A binder for this site on YybR, a putative bacterial helix-turn-helix transcriptional regulator, has to satisfy several kinds of chemistry at once. A loop offers backbone groups and small polar side chains, the neighbouring helices mix hydrocarbon with charge, and a stretch of strand adds more polar groups. Covering such a surface strips away water, and the binder must compensate with well-placed hydrogen bonds and close packing.

The target sequence is: MDDNLSLFGKCPVTTAQKVISGKWAIVIFYNLYSGTKRFGELQKLIPGITQAMLTSQLRSLEGYGLINRVVYPEVPPKVEYSLTEIGNKFIPVLKSLENWGSEYISYIKSEKK

The starting binder is a nanobody with this sequence: QVQLQESGGGLVQAGGSLRLSCAASGSTSSILTMGWYRQAPGKEREQVAGINIYDFTRYADSVKGRFTISRDNDTVYLQMNSLKPEDTAVYYCAANAVSSRNSRRTTRYWGQGTQVTVSS

Predicted starting complex, target first:
């Protein structure tokens, strides 16, 4: 465990594992890959996530430079999230995960005979 | 800087079709996503469809199967079929683009909007 953390920034697989390790990280990417979302929109689109969990996950992804947080000076203020350039480079990986997930779902269904 | 120009809105009877276009100009190589939003009177603006630089698309549940987003270079289209009165709104093109000064930042650009009115 600690050896994987010490390889951050050195081993590509360990680095990738760390930056997407949050419980909701992949699902947040899934809901941002086609454009900007407000906080409330993300919460509605991700069943089971609490406000506290979403805040924490977004802060983590922002800290890694994977998402951008923009505050618009409106009344009330609107806070929006989008993928950064490096965050967008994860999208092909996300699509591969989705494709594999579909295959695994089919596998699960066939085992229920 | 990115400028967005919409066209194709108008009045159409229920069941009809419209095709919206959004031409991007300026620093278009910095664009990461483009999409369509709509806002009906008294309602919040909502994303209708989005497309990224890998041509992966996403739609609001309310328009799936009826609307199709597509991209040709720096122009994005929204084909709207089987239109309903509930689709009446101002439709806005939007883009998210990389800041030239900081790749950890993006800027969102909006078009001026185009009215779509679906009569019964």
């Amino acid at each position: 465990m600690d050896d994987n953390l010490s390889l951050f920034g050195k081993c590509p697989v360990t680095t990738a594992q760390k930056v997407i390790s949050g419980k909701w990280a992949i699902v947040i990417f899934y809901n941002l890959y086609s454009g900007t979302k407000r906080f409330g929109e993300l919460q509605k689109l991700i069943p089971g996530i609490t406000q506290a969990m979403l805040t924490s996950q977004l802060r983590s992804l922002e800290g890694y430079g994977l998402i951008n947080r923009v505050v618009y000076p409106e009344v009330p203020p609107k806070v929006e999230y989008s993928l950064t350039e490096i965050g967008n480079k994860f999208i092909p990986v996300l699509k591969s995960l989705e494709n594999w997930g579909s295959e695994y779902i089919s596998y699960i269904k066939s085992e229920k005979k | 800087q990115v400028q967005l120009q919409e066209s194709g809105g108008g009045l159409v009877q229920a069941g009809g079709s419209l095709r919206l276009s959004c031409a991007a100009s300026g620093s278009t190589s910095s664009i990461l996503t483009m999409g369509w939003y709509r806002q009906a009177p008294g309602k919040e603006r909502e994303q209708v469809a989005g497309i990224n630089i890998y041509d992966f698309t996403r739609y609001a549940d309310s328009v799936k199967g009826r609307f199709t987003i597509s991209r040709d270079n720096d122009t994005v289209y929204l084909q709207m079929n089987s239109l309903k009165p509930e689709d009446t709104a101002v439709y806005y093109c939007a883009a998210n683009a990389v800041s030239s000064r900081n790749s950890r930042r993006t800027t969102r650009y909006w078009g001026q909007g185009t009215q779509v009115t679906v009569s019964s």

Residues are numbered sequentially along each chain, without an antibody numbering scheme. Every structure and every verdict on binding here comes from computation rather than measurement.

At the start, the binder's CDR2 lies against the target's Y30 to Y33 and I91 to K95. CDR1 meets target S34, G35, E85 and N88, while CDR3 reaches T36, E85 and the strands. Each round edits the best design so far, called the parent.

Round 1 makes the edit N96->Y in CDR3, and the result is a predicted loss. The asparagine forms a hydrogen bond with target T36, whereas the tyrosine only rests against it. Binder R108 also shifts from target T36 to Y72, and binder T33 loses touch with target G35, suggesting that the ring disturbs its neighbours. The parent keeps N96.

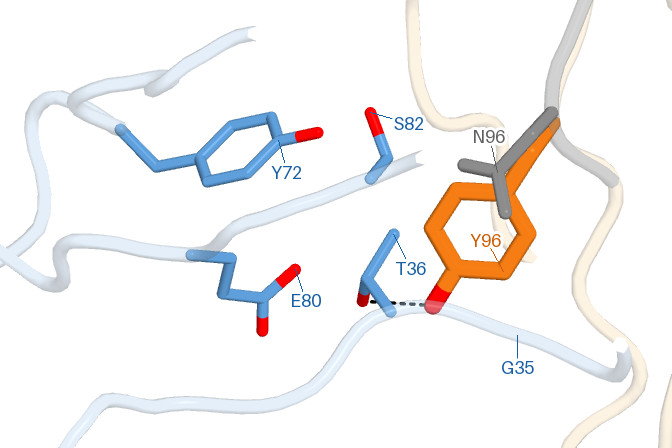
The N96->Y edit, with the old side chain in gray, the new one in orange, and target residues including G35, T36 and Y72 in blue. In every panel, a dashed line is a polar contact in that particular model; the text goes by what most predictions agree on, which may be fewer bonds.

In round 2, R58->V in CDR2 is predicted to impair binding severely. The arginine lies along target Y30, N31 and Y33, with hydrogen bonds to N31 and the backbone of Y30. A short, nonpolar valine could supply neither that reach nor those bonds, although the variant cannot be placed reliably enough to check. The edit is dropped.

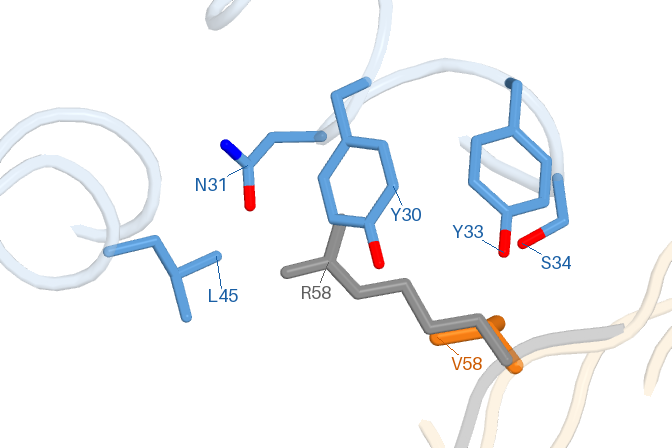
The R58->V edit beside target Y30, N31 and Y33.

Round 3 tries T106->K in CDR3, and predicted affinity decreases sharply. The threonine is hydrogen-bonded to target N68 and S82 on the strands. The lysine variant yields no dependable complex, perhaps because a long, charged side chain is hard to accommodate here. The parent stands.

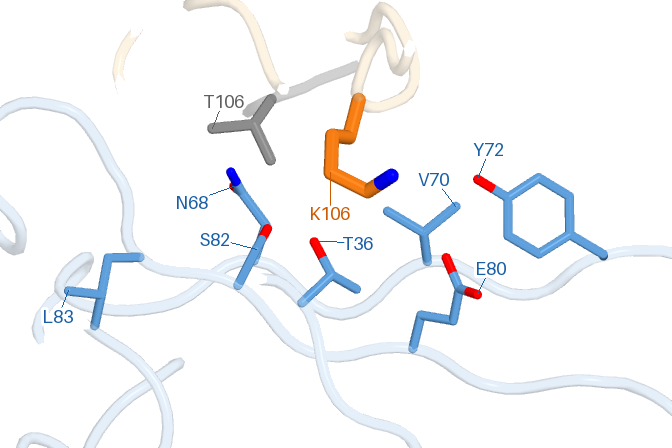
The T106->K edit near target N68, E80 and S82.

Round 4 returns to CDR2 with R58->Y, and the predicted effect is negative. Tyrosine leans on target S34 but reproduces none of the arginine's contacts with Y30, N31 and Y33. Together with the valine result, this suggests that bulk recovers only part of what arginine's length and hydrogen-bond donors provide. R58 stays.

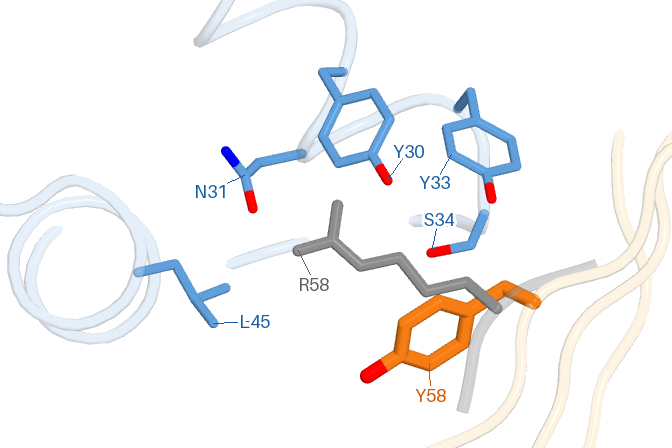
The R58->Y edit with target Y30, N31, Y33 and S34.

Round 5, T106->V, brings a predicted gain. The threonine's hydrogen bond to target S82 disappears, but the valine packs against target N68 and bonds to it through the binder's backbone. Valine has nearly the shape of threonine, with a methyl in place of the hydroxyl, so it plausibly fits the same space at a lower cost in shed water. This variant becomes the parent.

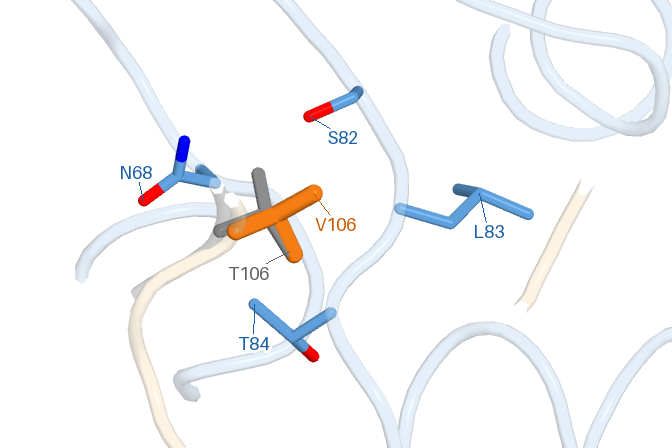
The T106->V edit beside target N68, S82 and T84.

Round 6 applies the same exchange in CDR1, T33->V, which is predicted to improve binding. Both side chains sit against S34 and G35 of the target loop, so the contacts alone do not explain the difference. The hydroxyl has no hydrogen bond to the target, and burying a methyl instead is probably cheaper. V33 is carried forward with V106.

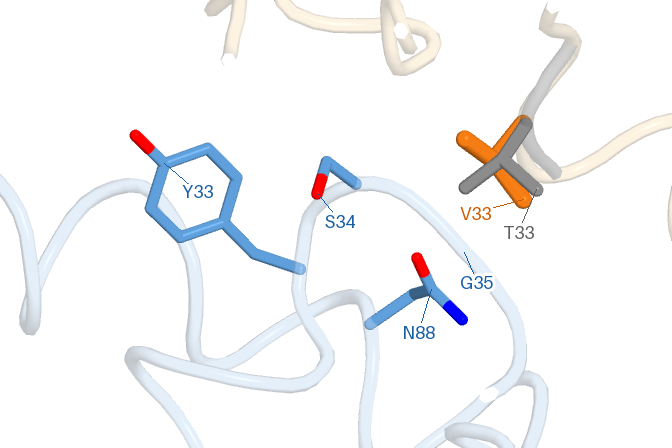
The binder's T33->V edit next to target Y33, S34 and G35.

With F56->M in CDR2, round 7 leaves predicted affinity about the same. In this parent the phenylalanine lies against target I91 and K95; methionine keeps those partners and also reaches target Y33. A flexible hydrophobic chain can apparently stand in for the ring. The parent retains F56.

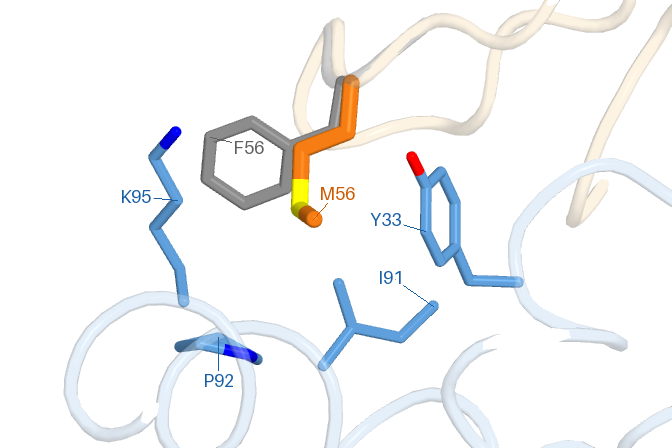
The F56->M edit among target Y33, I91, P92 and K95.

Round 8 introduces S103->P in CDR3, and the predicted effect is neutral. Either residue merely grazes target E85. Binder R105 picks up a hydrogen bond to target N68, but neither this nor the backbone restraint of proline yields a clear benefit. The edit is not kept.

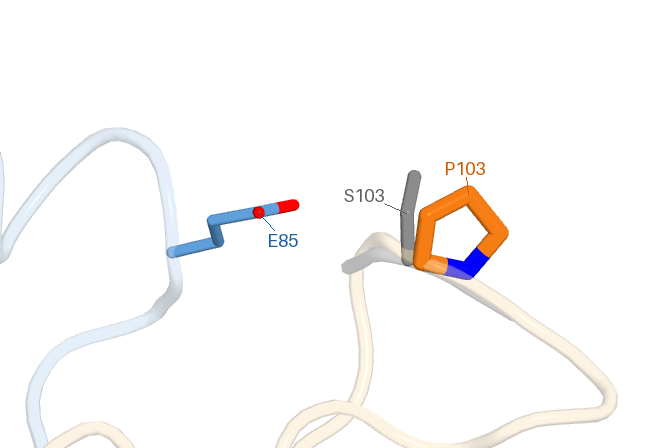
The S103->P edit near target E85.

In round 9, R108->I in CDR3 is predicted to diminish binding. Isoleucine preserves the packing against target T36 and adds V70, but gives up the salt bridge to E80. Elsewhere, binder Y37 gains a hydrogen bond to the target's T36 backbone and binder W110 engages target Y72, while binder V106 loses its hold on target N68. The new contacts apparently do not repay these losses, and R108 remains.

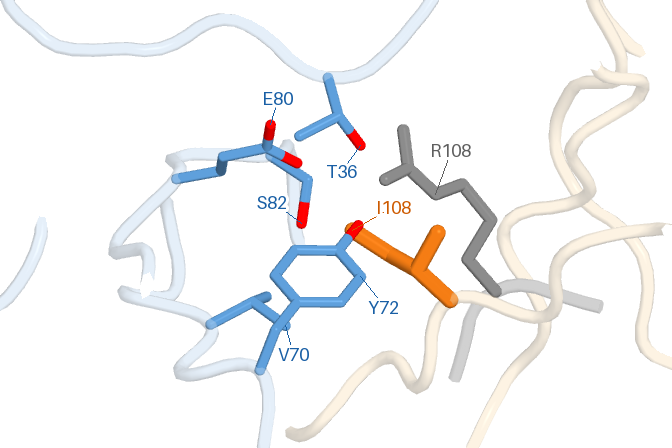
The R108->I edit with target T36, V70, Y72 and E80.

Round 10 combines G50->L and F56->H in CDR2 with V98->L and S103->K in CDR3, for a large predicted loss. In the parent, G50 just brushes target S34, F56 covers target I91 and K95, and V98 and, marginally, S103 meet target E85. The variant has no trustworthy bound arrangement. Crowding at position 50 or added polarity at 56 could be responsible, but no single edit can be blamed, and all are discarded.

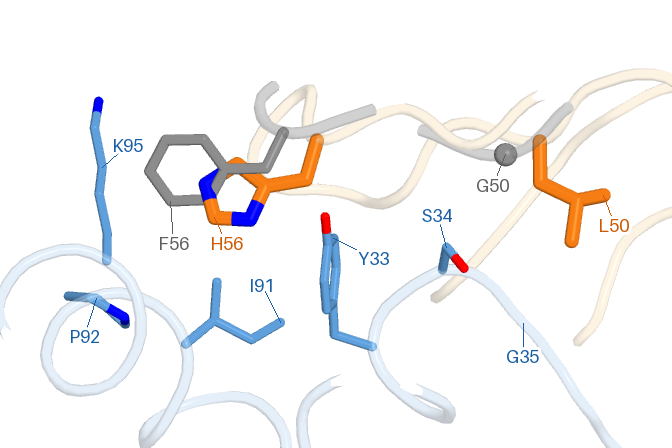
The F56->H and G50->L edits near target Y33, S34, I91 and K95.

Round 11 tests I53->N in CDR2, with essentially no change in predicted binding. The isoleucine has no lasting contact with the target, while the asparagine makes a hydrogen bond to target N88. Such a bond may only replace those that both amides would otherwise make with water. The parent keeps I53.

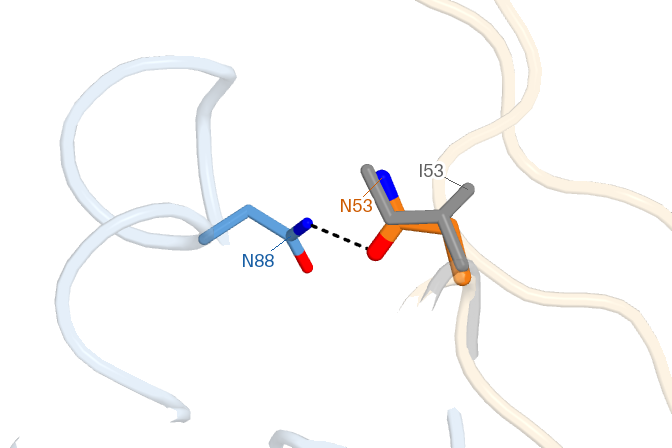
The I53->N edit beside target N88.

For V106->Y in round 12, the predicted effect is strongly negative. The valine fits against target N68 and T84; tyrosine spreads over N68, V70 and S82, and the backbone hydrogen bond to N68 is lost. Since lysine also fares poorly, the position seems to need a compact side chain that lets the binder's backbone approach the strand. V106 is retained.

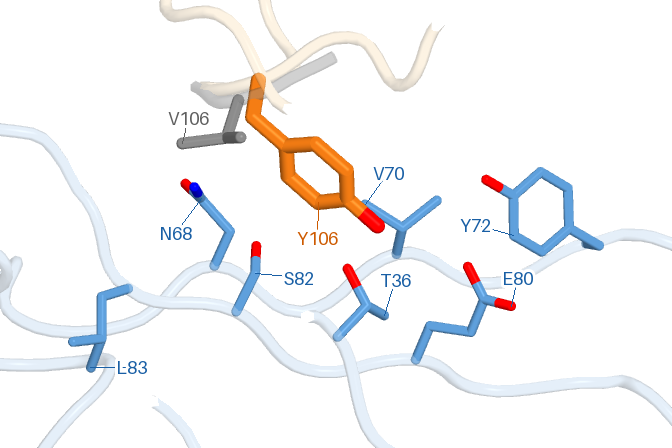
The V106->Y edit with target N68, V70 and S82.

Round 13 repeats N96->Y, now in the presence of V33 and V106, and predicted affinity decreases steeply. The edit removes the amide that bonds to target T36, and this time no reliable complex emerges. Both backgrounds thus favor asparagine, probably because a small polar group suits the space beside the target loop. The parent is unchanged.

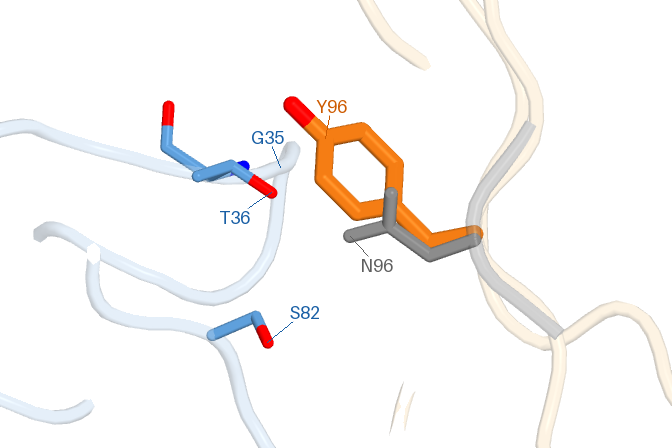
The N96->Y variant laid onto the parent's pose, near target G35, T36 and S82.

Round 14 makes the CDR2 edit Y54->L, which is predicted to impair binding greatly. The tyrosine covers I91 and P92 on a target helix. Leucine is also hydrophobic, but its branched shape may be a poor substitute for a broad, flat ring. The variant's placement is too uncertain to confirm this, and Y54 stays.

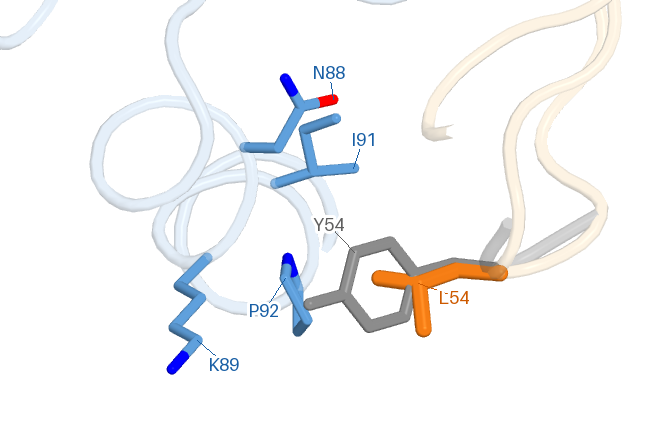
The Y54->L variant superimposed on the parent's pose, with target N88, I91 and P92.

In round 15, F56->D produces a large predicted loss. The ring that lies against target I91 and K95 gives way to a short carboxylate, and no credible binding position is found. Although a lysine is nearby, the tolerance of methionine suggests that what matters is nonpolar contact with I91 and the hydrocarbon stem of K95. The edit is rejected.

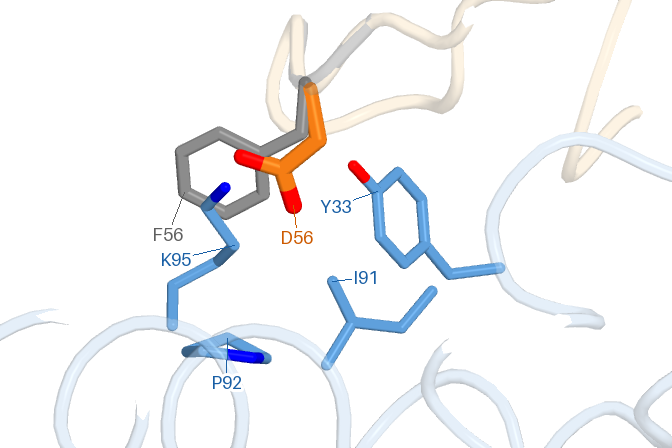
The F56->D variant laid onto the parent's pose, beside target Y33, I91 and K95.

Round 16 edits all three CDRs with L32->G, G50->S, V98->A and R108->Y, and the set is predicted to diminish binding markedly. Glycine gives up the leucine's packing against target E85 and N88, and tyrosine trades the salt bridge with target E80 for a hydrogen bond to S82. A98 still meets target E85, S50 bonds to the backbone of target S34, and binder R104 to that of target E62. However, binder N52 and T57 lose their hydrogen bonds to target Y33, as R58 does to target N31. The damage appears widely spread and cannot be assigned to one edit. None is adopted.

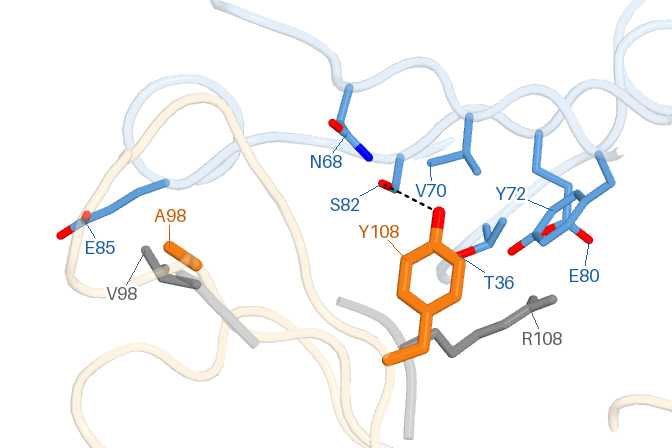
The R108->Y and V98->A edits with target T36, E80, S82 and E85.

Round 17 joins F56->M to the CDR3 edits V98->A, R101->S and R105->A, and predicted affinity increases. M56 adds target Y33 to the contacts with I91 and K95, and A98 keeps the contact with target E85. Position 101 has no persistent partner before or after, and 105 only skims target N68. Binder R104 again gains a hydrogen bond to the backbone of target E62, so the smaller side chains may let CDR3 settle differently. Because F56->M alone is neutral, the CDR3 edits probably contribute, though none is isolated. The whole set passes into the parent.

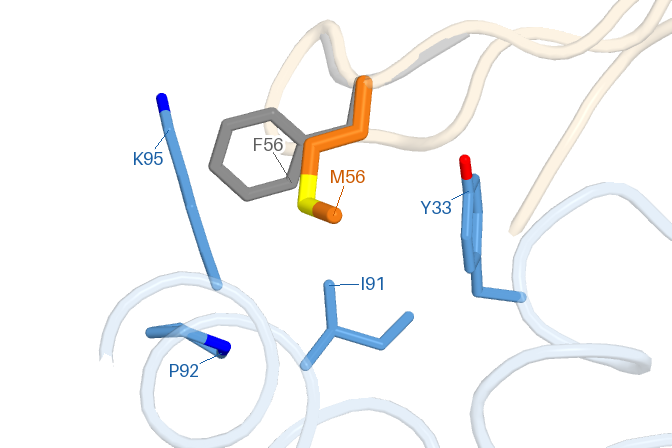
The F56->M edit beside target Y33, I91, P92 and K95.

Round 18 makes the reversal M56->F, and predicted binding holds about level. Phenylalanine now touches the same target residues as methionine: Y33, I91 and K95. This supports the inference that the preceding gain comes from the CDR3 edits as a group. The parent keeps M56.

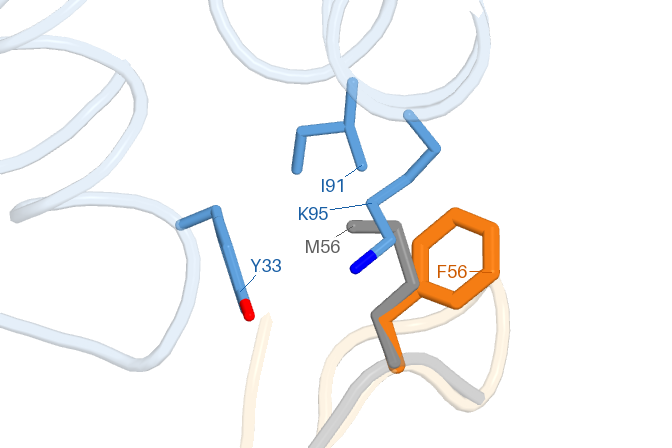
The M56->F edit with target Y33, I91 and K95.

The best design overall is the product of round 17, carrying T33->V, F56->M, V98->A, R101->S, R105->A and T106->V. It shows a large predicted gain over the start, although confidence in its modelled interface is only moderate.

Its sequence is: QVQLQESGGGLVQAGGSLRLSCAASGSTSSILVMGWYRQAPGKEREQVAGINIYDMTRYADSVKGRFTISRDNDTVYLQMNSLKPEDTAVYYCAANAASSSNSRAVTRYWGQGTQVTVSS

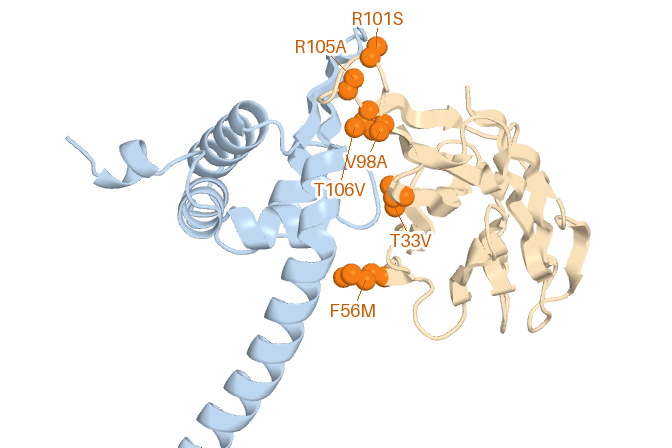
The whole final complex, with the target in pale blue, the binder in pale orange, and side chains that differ from the start as orange spheres.

Against this target, the predictions favor a CDR2 that pairs hydrophobic coverage with a long polar anchor. That means tyrosine at 54 over target I91 and P92, phenylalanine or methionine at 56 against target I91 and K95, and arginine at 58 reaching target Y30 and N31. In CDR3 they favor asparagine at 96 for target T36 and arginine at 108 for target E80. The modelled interface also includes binder L32 against target E85 and N88, binder N52 and T57 bonded to target Y33, and framework E44 and Q47 paired with target R38 and K37, though none of these is tested alone.

Where the binder presses against the target's loop and strand, at positions 33 and 106, the predictions prefer valine to threonine despite the polar surroundings. They also favor smaller side chains at 98, 101 and 105, taken together. They disfavor long or bulky residues at 106, tyrosine at 96, leucine at 54, aspartate at 56, and giving up the arginine at 58 or 108. An added hydrogen bond does not by itself promise a predicted gain; the favored binder keeps its polar anchors and fills the close contacts with side chains of matching size.